# Substitutions in a minibinder against ribosome-binding factor A

The target was ribosome-binding factor A from the Parcubacteria group.

Target sequence: MSRRTEQVNSLLREQIGRFLLSNFETSPGVLVTITRVAAAPDLREAKVYISVLPENTRGSILEGLRKAAPEIRRLLYRDMETHAVPNLIFAIDQAEVQASNVEHLLDSLQDIK

Starting binder: SGRPQMVRVNLEGEEFLIVFQNSEEDIVSEELDKKIDEQYKEIDKAKKRYNLTIEFPSEPILKIDEKLILEEILSLVKKKEKQ

A model of the two together, with the target as the first chain:
Amino acid sequence: MSRRTEQVNSLLREQIGRFLLSNFETSPGVLVTITRVAAAPDLREAKVYISVLPENTRGSILEGLRKAAPEIRRLLYRDMETHAVPNLIFAIDQAEVQASNVEHLLDSLQDIK
Amino acid sequence: SGRPQMVRVNLEGEEFLIVFQNSEEDIVSEELDKKIDEQYKEIDKAKKRYNLTIEFPSEPILKIDEKLILEEILSLVKKKEKQ
Repeated sequence: MSRRTEQVNSLLREQIGRFLLSNFETSPGVLVTITRVAAAPDLREAKVYISVLPENTRGSILEGLRKAAPEIRRLLYRDMETHAVPNLIFAIDQAEVQASNVEHLLDSLQDIK
Repeated sequence: SGRPQMVRVNLEGEEFLIVFQNSEEDIVSEELDKKIDEQYKEIDKAKKRYNLTIEFPSEPILKIDEKLILEEILSLVKKKEKQ
């Protein structure tokens, strides 16, 4: 992993954490953990892995972060050394990003059958 | 109304940022105190096996929030054990 990519990951982690402190609405008893940031080498995309407790709030928090991603990216722009801020792709640390959508679809098909 | 706060955790060279919203009121009970004590004993055990540091915010953390934070930290440790 390059020194530049490691610096971007660290900066993104810190700035996303600050965004959550200032702008992201949660409720008491909900924890959002930034567990890993992995920027692509070309810096066009960065995966932001999160963990959410309790697990039953995971979907709502993830959806809220995905909807906020453009705003988060705009707020990060001023603090990056480059003119480009990666597109932020939020994912659950242990989970497949598309798994919950597929599981919901499969459940709907089972009900029909 | 509480504001979000952050706990910074370093485990084996990886950094984790835990963001939580402060609870409105604390809960005081012997059961909660005992649970938190047990969690810190598990943290102490983890520090003997791993390079683990925890940076709590400067503002006080309510016991009910502390319990949840320690649960998350121990979960991170458990995931590391399975790697």

Nothing was measured experimentally, so all structures and binding effects below are computational predictions.

## V19F

Due to V19F, the predicted interaction was reinforced. On the binder's second strand, valine had made a backbone hydrogen bond with target V32 and packed against target L20. Phenylalanine kept both and also reached target G17, L21, V32 and I34. The ring probably filled a hydrophobic hollow between helix and strand, where the target's glycine left room. This mutant became the baseline.

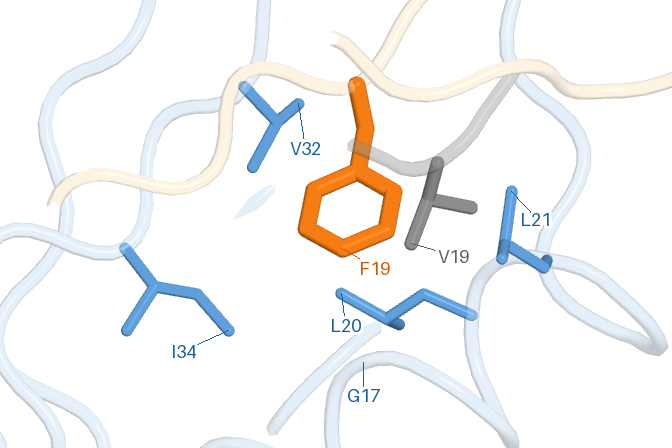
V19F with target G17, L20, L21, V32 and I34, showing the old side chain in gray, the new one in orange and the target in blue. Here and below, any dashes link polar atoms that lie close in one sampled model; the discussion ignores those that don't recur across predictions.

## R3K and Q21A

Compared with the baseline, the binder carrying R3K and Q21A showed essentially no change in predicted affinity. Both positions lay in binder loops. Neither arginine nor lysine at 3 held a steady target contact, and alanine at 21 rested on target T26 as glutamine had. Neither substitution was kept.

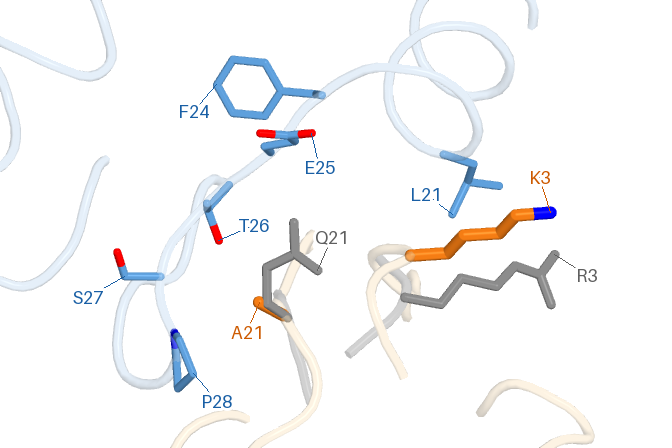
R3K and Q21A, with target L21 and F24 through P28.

## L68M

The L68M binder was expected to bind about as avidly as the baseline. In the binder's second helix, leucine had lain against target G29, and the more flexible methionine reached L31 as well. One nonpolar side chain seemed to serve as well as the other, and leucine stayed.

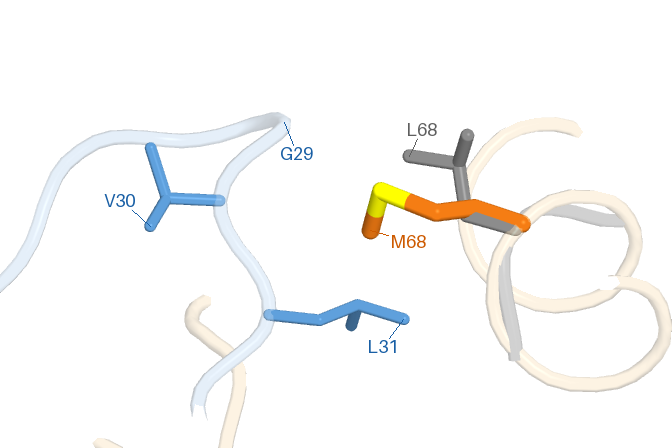
L68M beside target G29, V30 and L31.

## L17T and F19V

L17T with F19V was worth a look, because the pair severely impaired predicted binding. Both binder strand positions kept their backbone hydrogen bonds, to target I34 and V32 respectively. However, threonine lost leucine's packing on target R13 and I34, and valine retained side-chain contact only with target L20. Strand pairing apparently could not make up for the missing bulk. The pair was discarded, and it did not reveal how much L17T cost by itself.

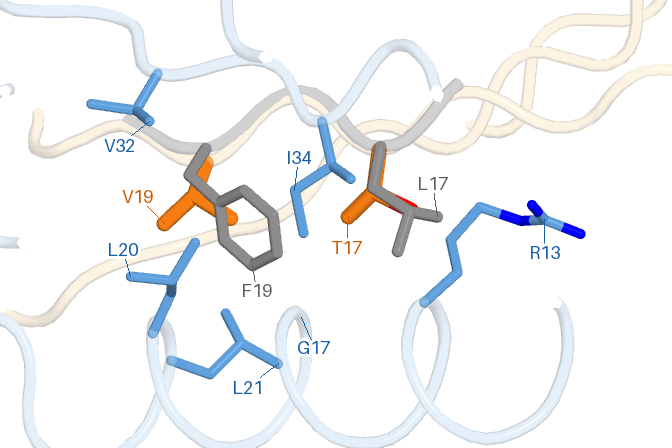
L17T and F19V, with target R13, G17, L20, L21, V32 and I34.

## Q21A

Against the target, Q21A alone made for a practically unchanged binder in the prediction. Glutamine had contacted target T26, while alanine nestled against T26, S27 and P28. The long polar side chain looked dispensable along this target loop, but removing it brought no benefit, so the baseline stood.

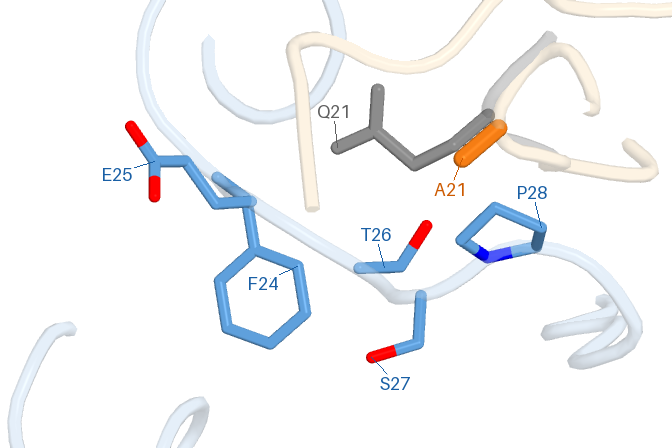
Q21A next to target F24 through P28.

## P4E and N22I

The P4E and N22I mutant showed roughly unchanged predicted binding. Proline, in the binder's N-terminal loop, had packed on target L21. Glutamate instead hydrogen-bonded to the backbone of target T26, while coming near the negative charge of target E25, so gains and losses may have cancelled. Binder loop position 22 only grazed target P28 with either side chain. Both substitutions were dropped.

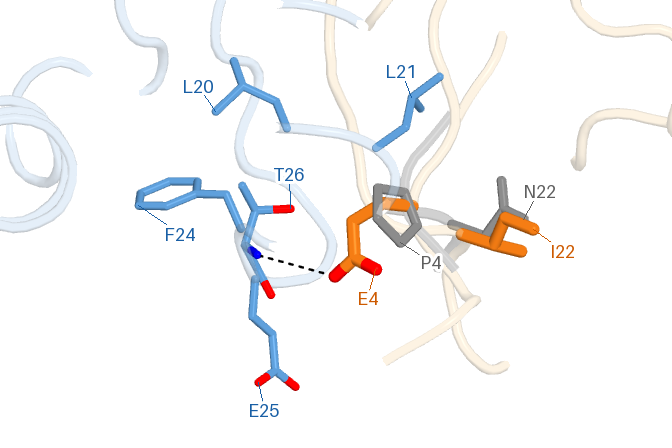
P4E and N22I, with target L20, L21, F24, E25 and T26.

## R3K

With R3K alone, the modelled interaction was essentially undisturbed. The swap preserved a positive charge in the binder's N-terminal loop, and neither residue engaged the target steadily. The baseline kept arginine.

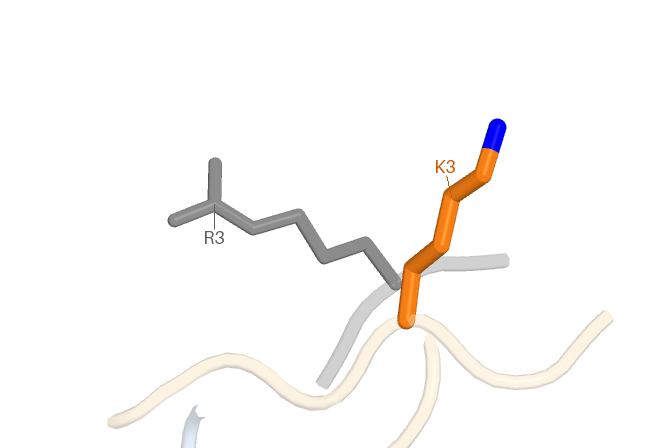
R3K, with no target residue near enough to be drawn.

## L17K

Compared with the baseline, the L17K binder showed a loss of predicted affinity. Leucine had packed on target R13 and I34 and made a backbone hydrogen bond with I34, whereas lysine merely brushed target V32, T33 and I34. The binder shifted position, losing the salt bridges from its R8 and E15 to target E14 and R13, along with its M6 contact on target L21. A positive charge was probably unwelcome between an arginine and a hydrophobic side chain. Leucine was retained.

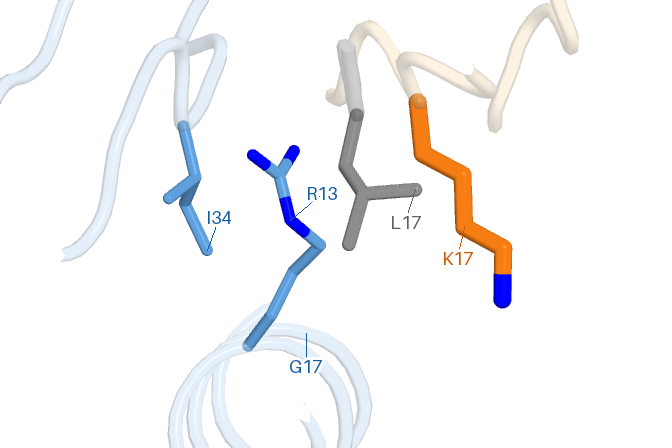
L17K with target R13, G17 and I34.

## G2A

The G2A binder was predicted to bind about as avidly as the baseline. This position near the binder's N terminus had no lasting target contact before or after, leaving the added methyl group little to do. It was not carried forward.

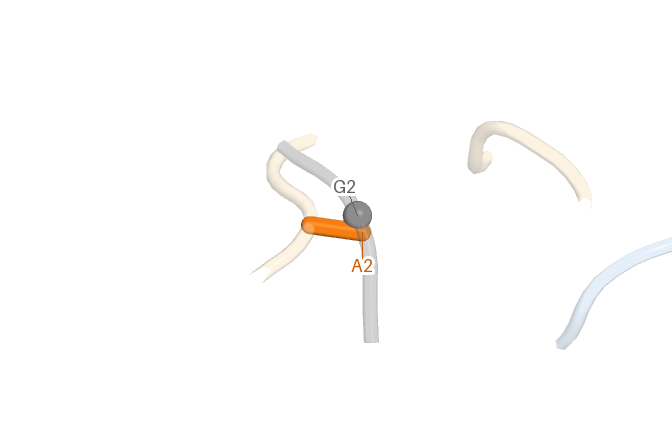
G2A, with no target residue close enough to appear.

## I69V

I69V hardly moved predicted binding. Isoleucine in the binder's second helix had only skimmed target L31, and the shorter valine did the same. Binder E72 lost its packing on that leucine, at no evident cost. The baseline remained as it was.

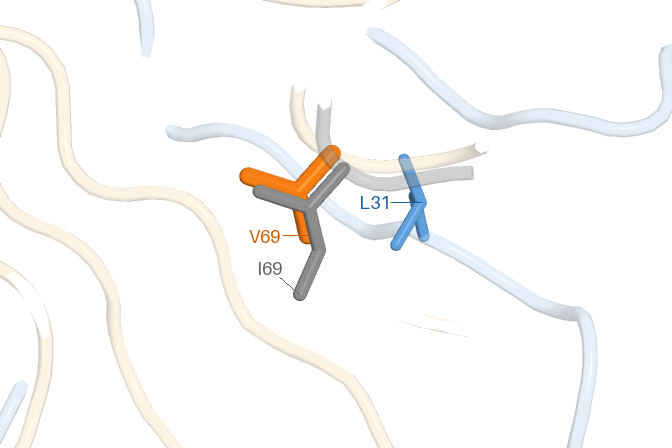
I69V near target L31.

## Q21N

Against the target, Q21N made for a binder predicted to be much the same. Asparagine kept glutamine's packing on target T26 and added hydrogen bonds to its backbone and side chain, while binder F19 lost its packing on target V32. Hydrogen bonds at a loop often just replace bonds to water, which might explain why they earned nothing here. Glutamine stayed.

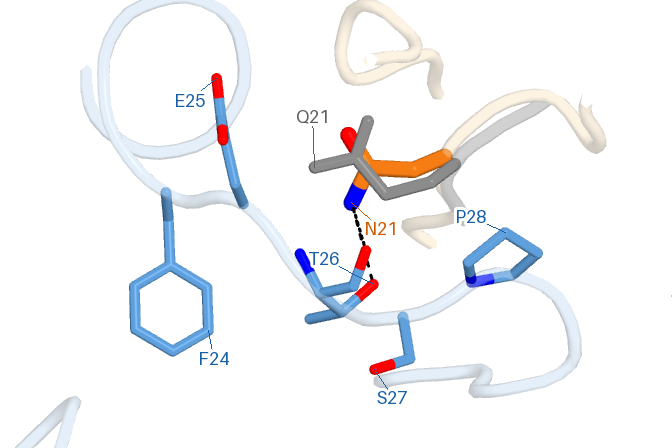
Q21N alongside target F24 through P28.

## Q5R

The Q5R mutant showed about the same predicted binding as the baseline. On the binder's first strand, glutamine and arginine alike made only glancing contact with target L21. The new charge found no partner on the target and was not kept.

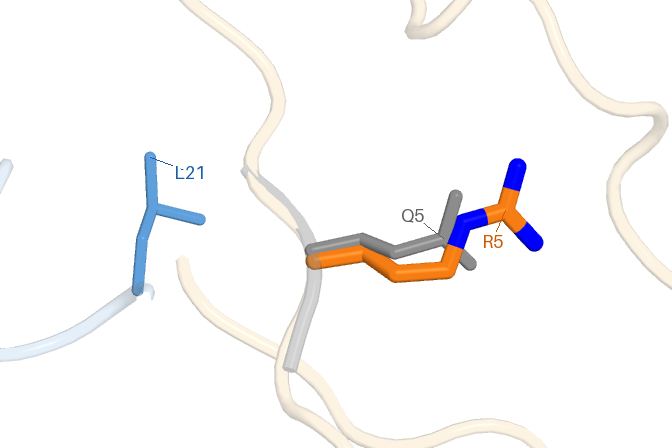
Q5R near target L21.

## F19Q

Due to F19Q, the predicted interaction was badly undermined. Glutamine kept the backbone bond to target V32 and the packing on target L20 and L21, and even hydrogen-bonded to the backbone of target L20 and F24. But it gave up the ring's packing on target G17, V32 and I34, and binder E15 lost its salt bridge with target R13. As with valine, the hollow was probably underfilled, and polar bonds did not compensate. Phenylalanine remained.

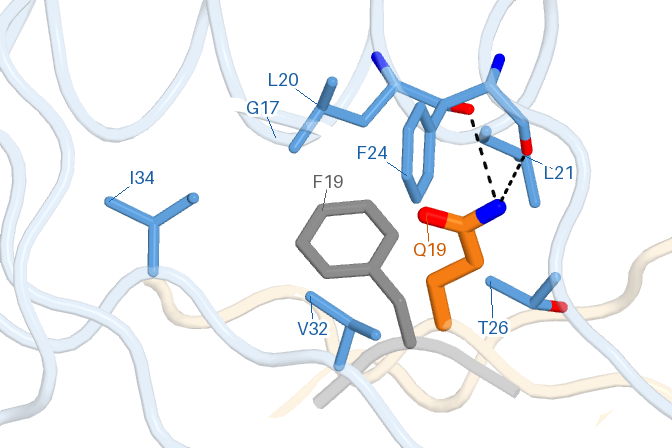
F19Q with target G17, L20, L21, F24, T26, V32 and I34.

## L17V

Compared with the baseline, the L17V binder showed a large loss of predicted affinity. Valine preserved the backbone bond to target I34 and still touched target R13, but no longer packed on I34. That modest change in contacts did not fully explain so large a drop. Taken with the threonine and lysine mutants, it suggested that the site needed both leucine's reach and its nonpolar character. The substitution was rejected.

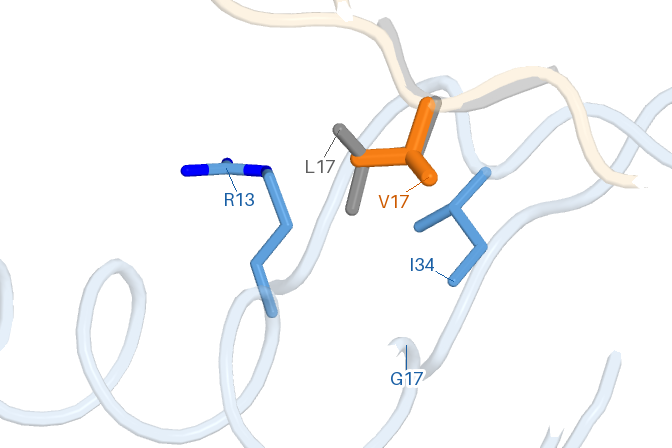
L17V with target R13, G17 and I34.

## E15D and F16T

The binder with E15D and F16T was expected to bind less avidly than the baseline. On the binder's second strand, glutamate had packed and formed a salt bridge with target R13. The shorter aspartate did neither and sat near the like charge of target E14. Next door, phenylalanine had covered target T35, whereas threonine scarcely reached target T33 and I34. Either change could have contributed, and neither was kept.

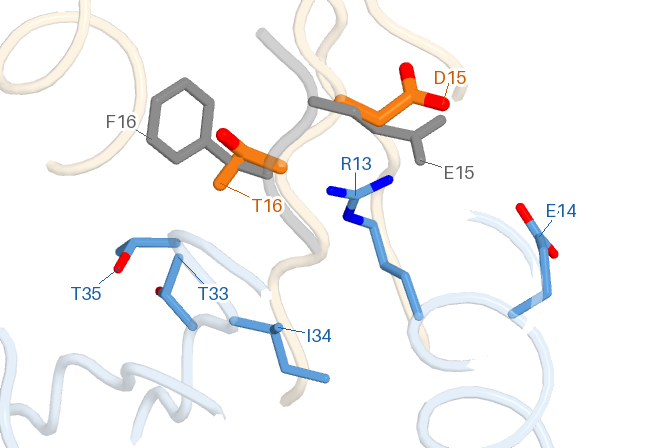
E15D and F16T, with target R13, E14, T33, I34 and T35.

## L17V and K79Y

L17V with K79Y sharply impaired predicted binding. Valine lost leucine's packing and backbone bond, only grazing target V32, T33 and I34, and the salt bridges from binder R8 and E15 disappeared. In the binder's second helix, tyrosine packed on target A95 and E96, which lysine had only brushed, and hydrogen-bonded to target D93. Since L17V alone had also been very damaging, it was the likely cause, and tyrosine did not rescue it. The baseline stood.

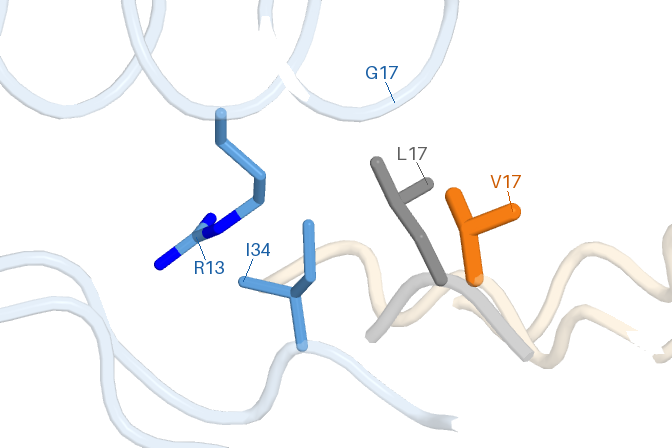
L17V with target R13, G17 and I34.

## E15Q

Against the target, E15Q made for a virtually unchanged binder in the prediction. Glutamine lost the salt bridge with target R13 but still packed against it, so the charge pair appeared dispensable. The earlier loss with E15D and F16T may therefore have come from aspartate's shorter reach, repulsion from target E14, or removal of the ring. Glutamate was retained.

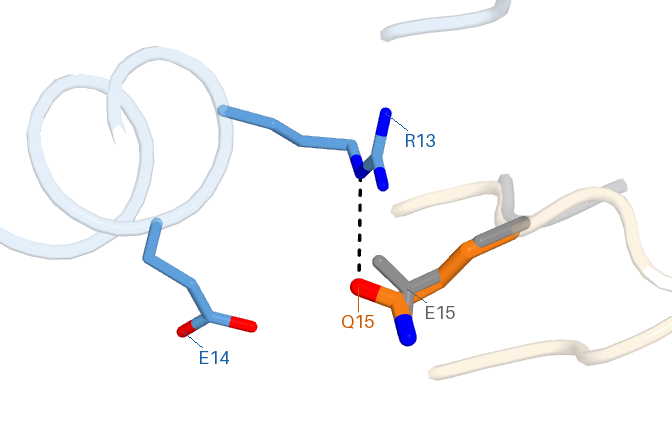
E15Q beside target R13 and E14.

## K79L

The K79L mutant showed no real change in predicted binding. Leucine packed on target A95 and E96, which lysine had only lightly touched, while binder E72 ended up near the like charge of target E96. Extra nonpolar contact at this edge of the interface seemed to bring no net gain, and lysine stayed.

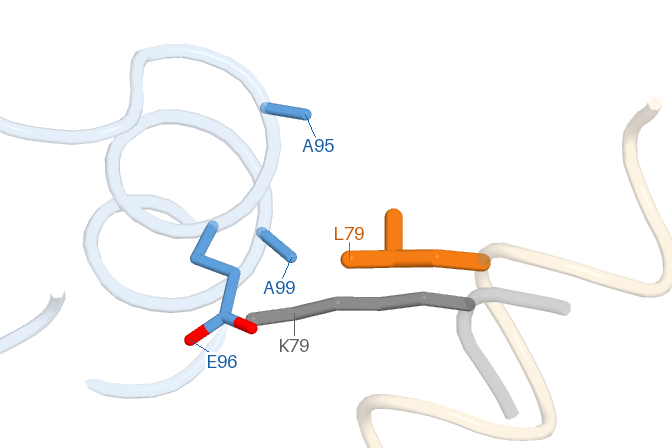
K79L with target A95, E96 and A99.

## R3K and P4L

Due to R3K and P4L, the predicted interaction was reinforced. Binder position 3 still had no steady target contact. At binder position 4, proline had touched only target L21, whereas leucine spread across target L20, L21, F24 and T26. Binder Q21 moved its contact from target T26 to P28.

Because R3K alone had been neutral, P4L probably supplied the gain. Leucine seemed to extend the hydrophobic cover provided by binder F19, which glutamate at position 4 had not done. Both substitutions were carried forward.

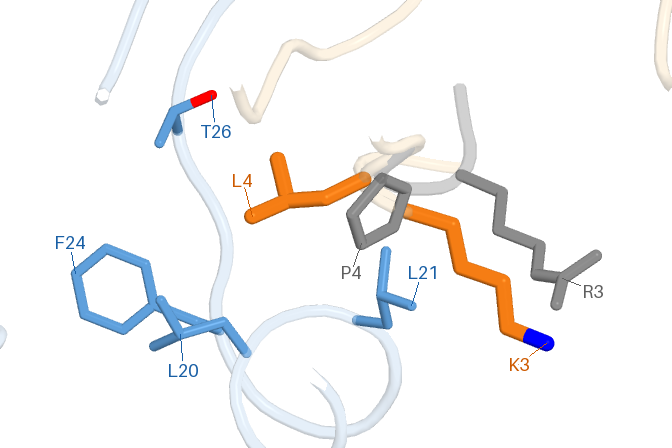
R3K and P4L, with target L20, L21, F24 and T26.

## The resulting design

The best design combined R3K, P4L and V19F. It was predicted to bind far better than the starting binder, with a confidently modelled interface.

Final binder: SGKLQMVRVNLEGEEFLIFFQNSEEDIVSEELDKKIDEQYKEIDKAKKRYNLTIEFPSEPILKIDEKLILEEILSLVKKKEKQ

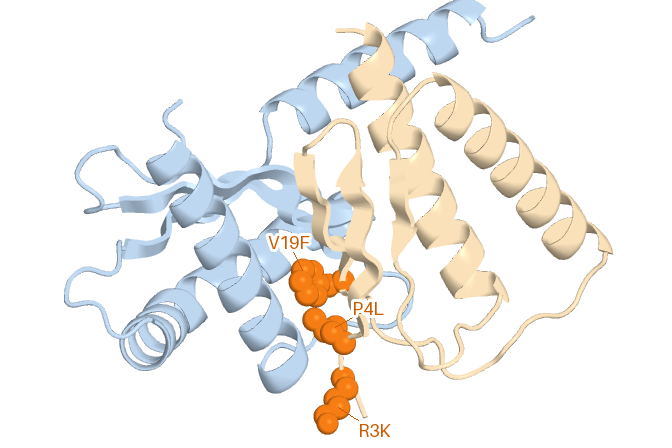
The final complex, with the target in pale blue, the binder in pale orange and the side chains that differ from the start as orange spheres.

## What this target wanted from a binder

The predictions favored a binder strand paired with target V32 and I34 through the backbone of binder positions 19 and 17, backed by well-fitting hydrophobic side chains. Position 19 did best with an aromatic ring against target G17, L20, L21, V32 and I34. Position 17 did best with leucine beside target R13, and position 4 with leucine over target L20, L21, F24 and T26.

Around that core, binder M6 rested on target L21, F16 on target T35, and I18 and L68 on target L31. Binder R8 paired with target E14, and binder E72 hydrogen-bonded to target T33 and S51, though most of these supporting contacts were never tested alone. Position 15 accepted glutamate or glutamine against target R13, while binder positions 2, 3, 5, 21, 68, 69 and 79 tolerated the single substitutions tried.

The predictions argued against short or charged side chains at binder position 17, small or polar ones at 19, and shortening 15 and 16 together. Added hydrogen bonds and peripheral contacts offered little predicted benefit compared with filling the hydrophobic patch around target L20 and L21.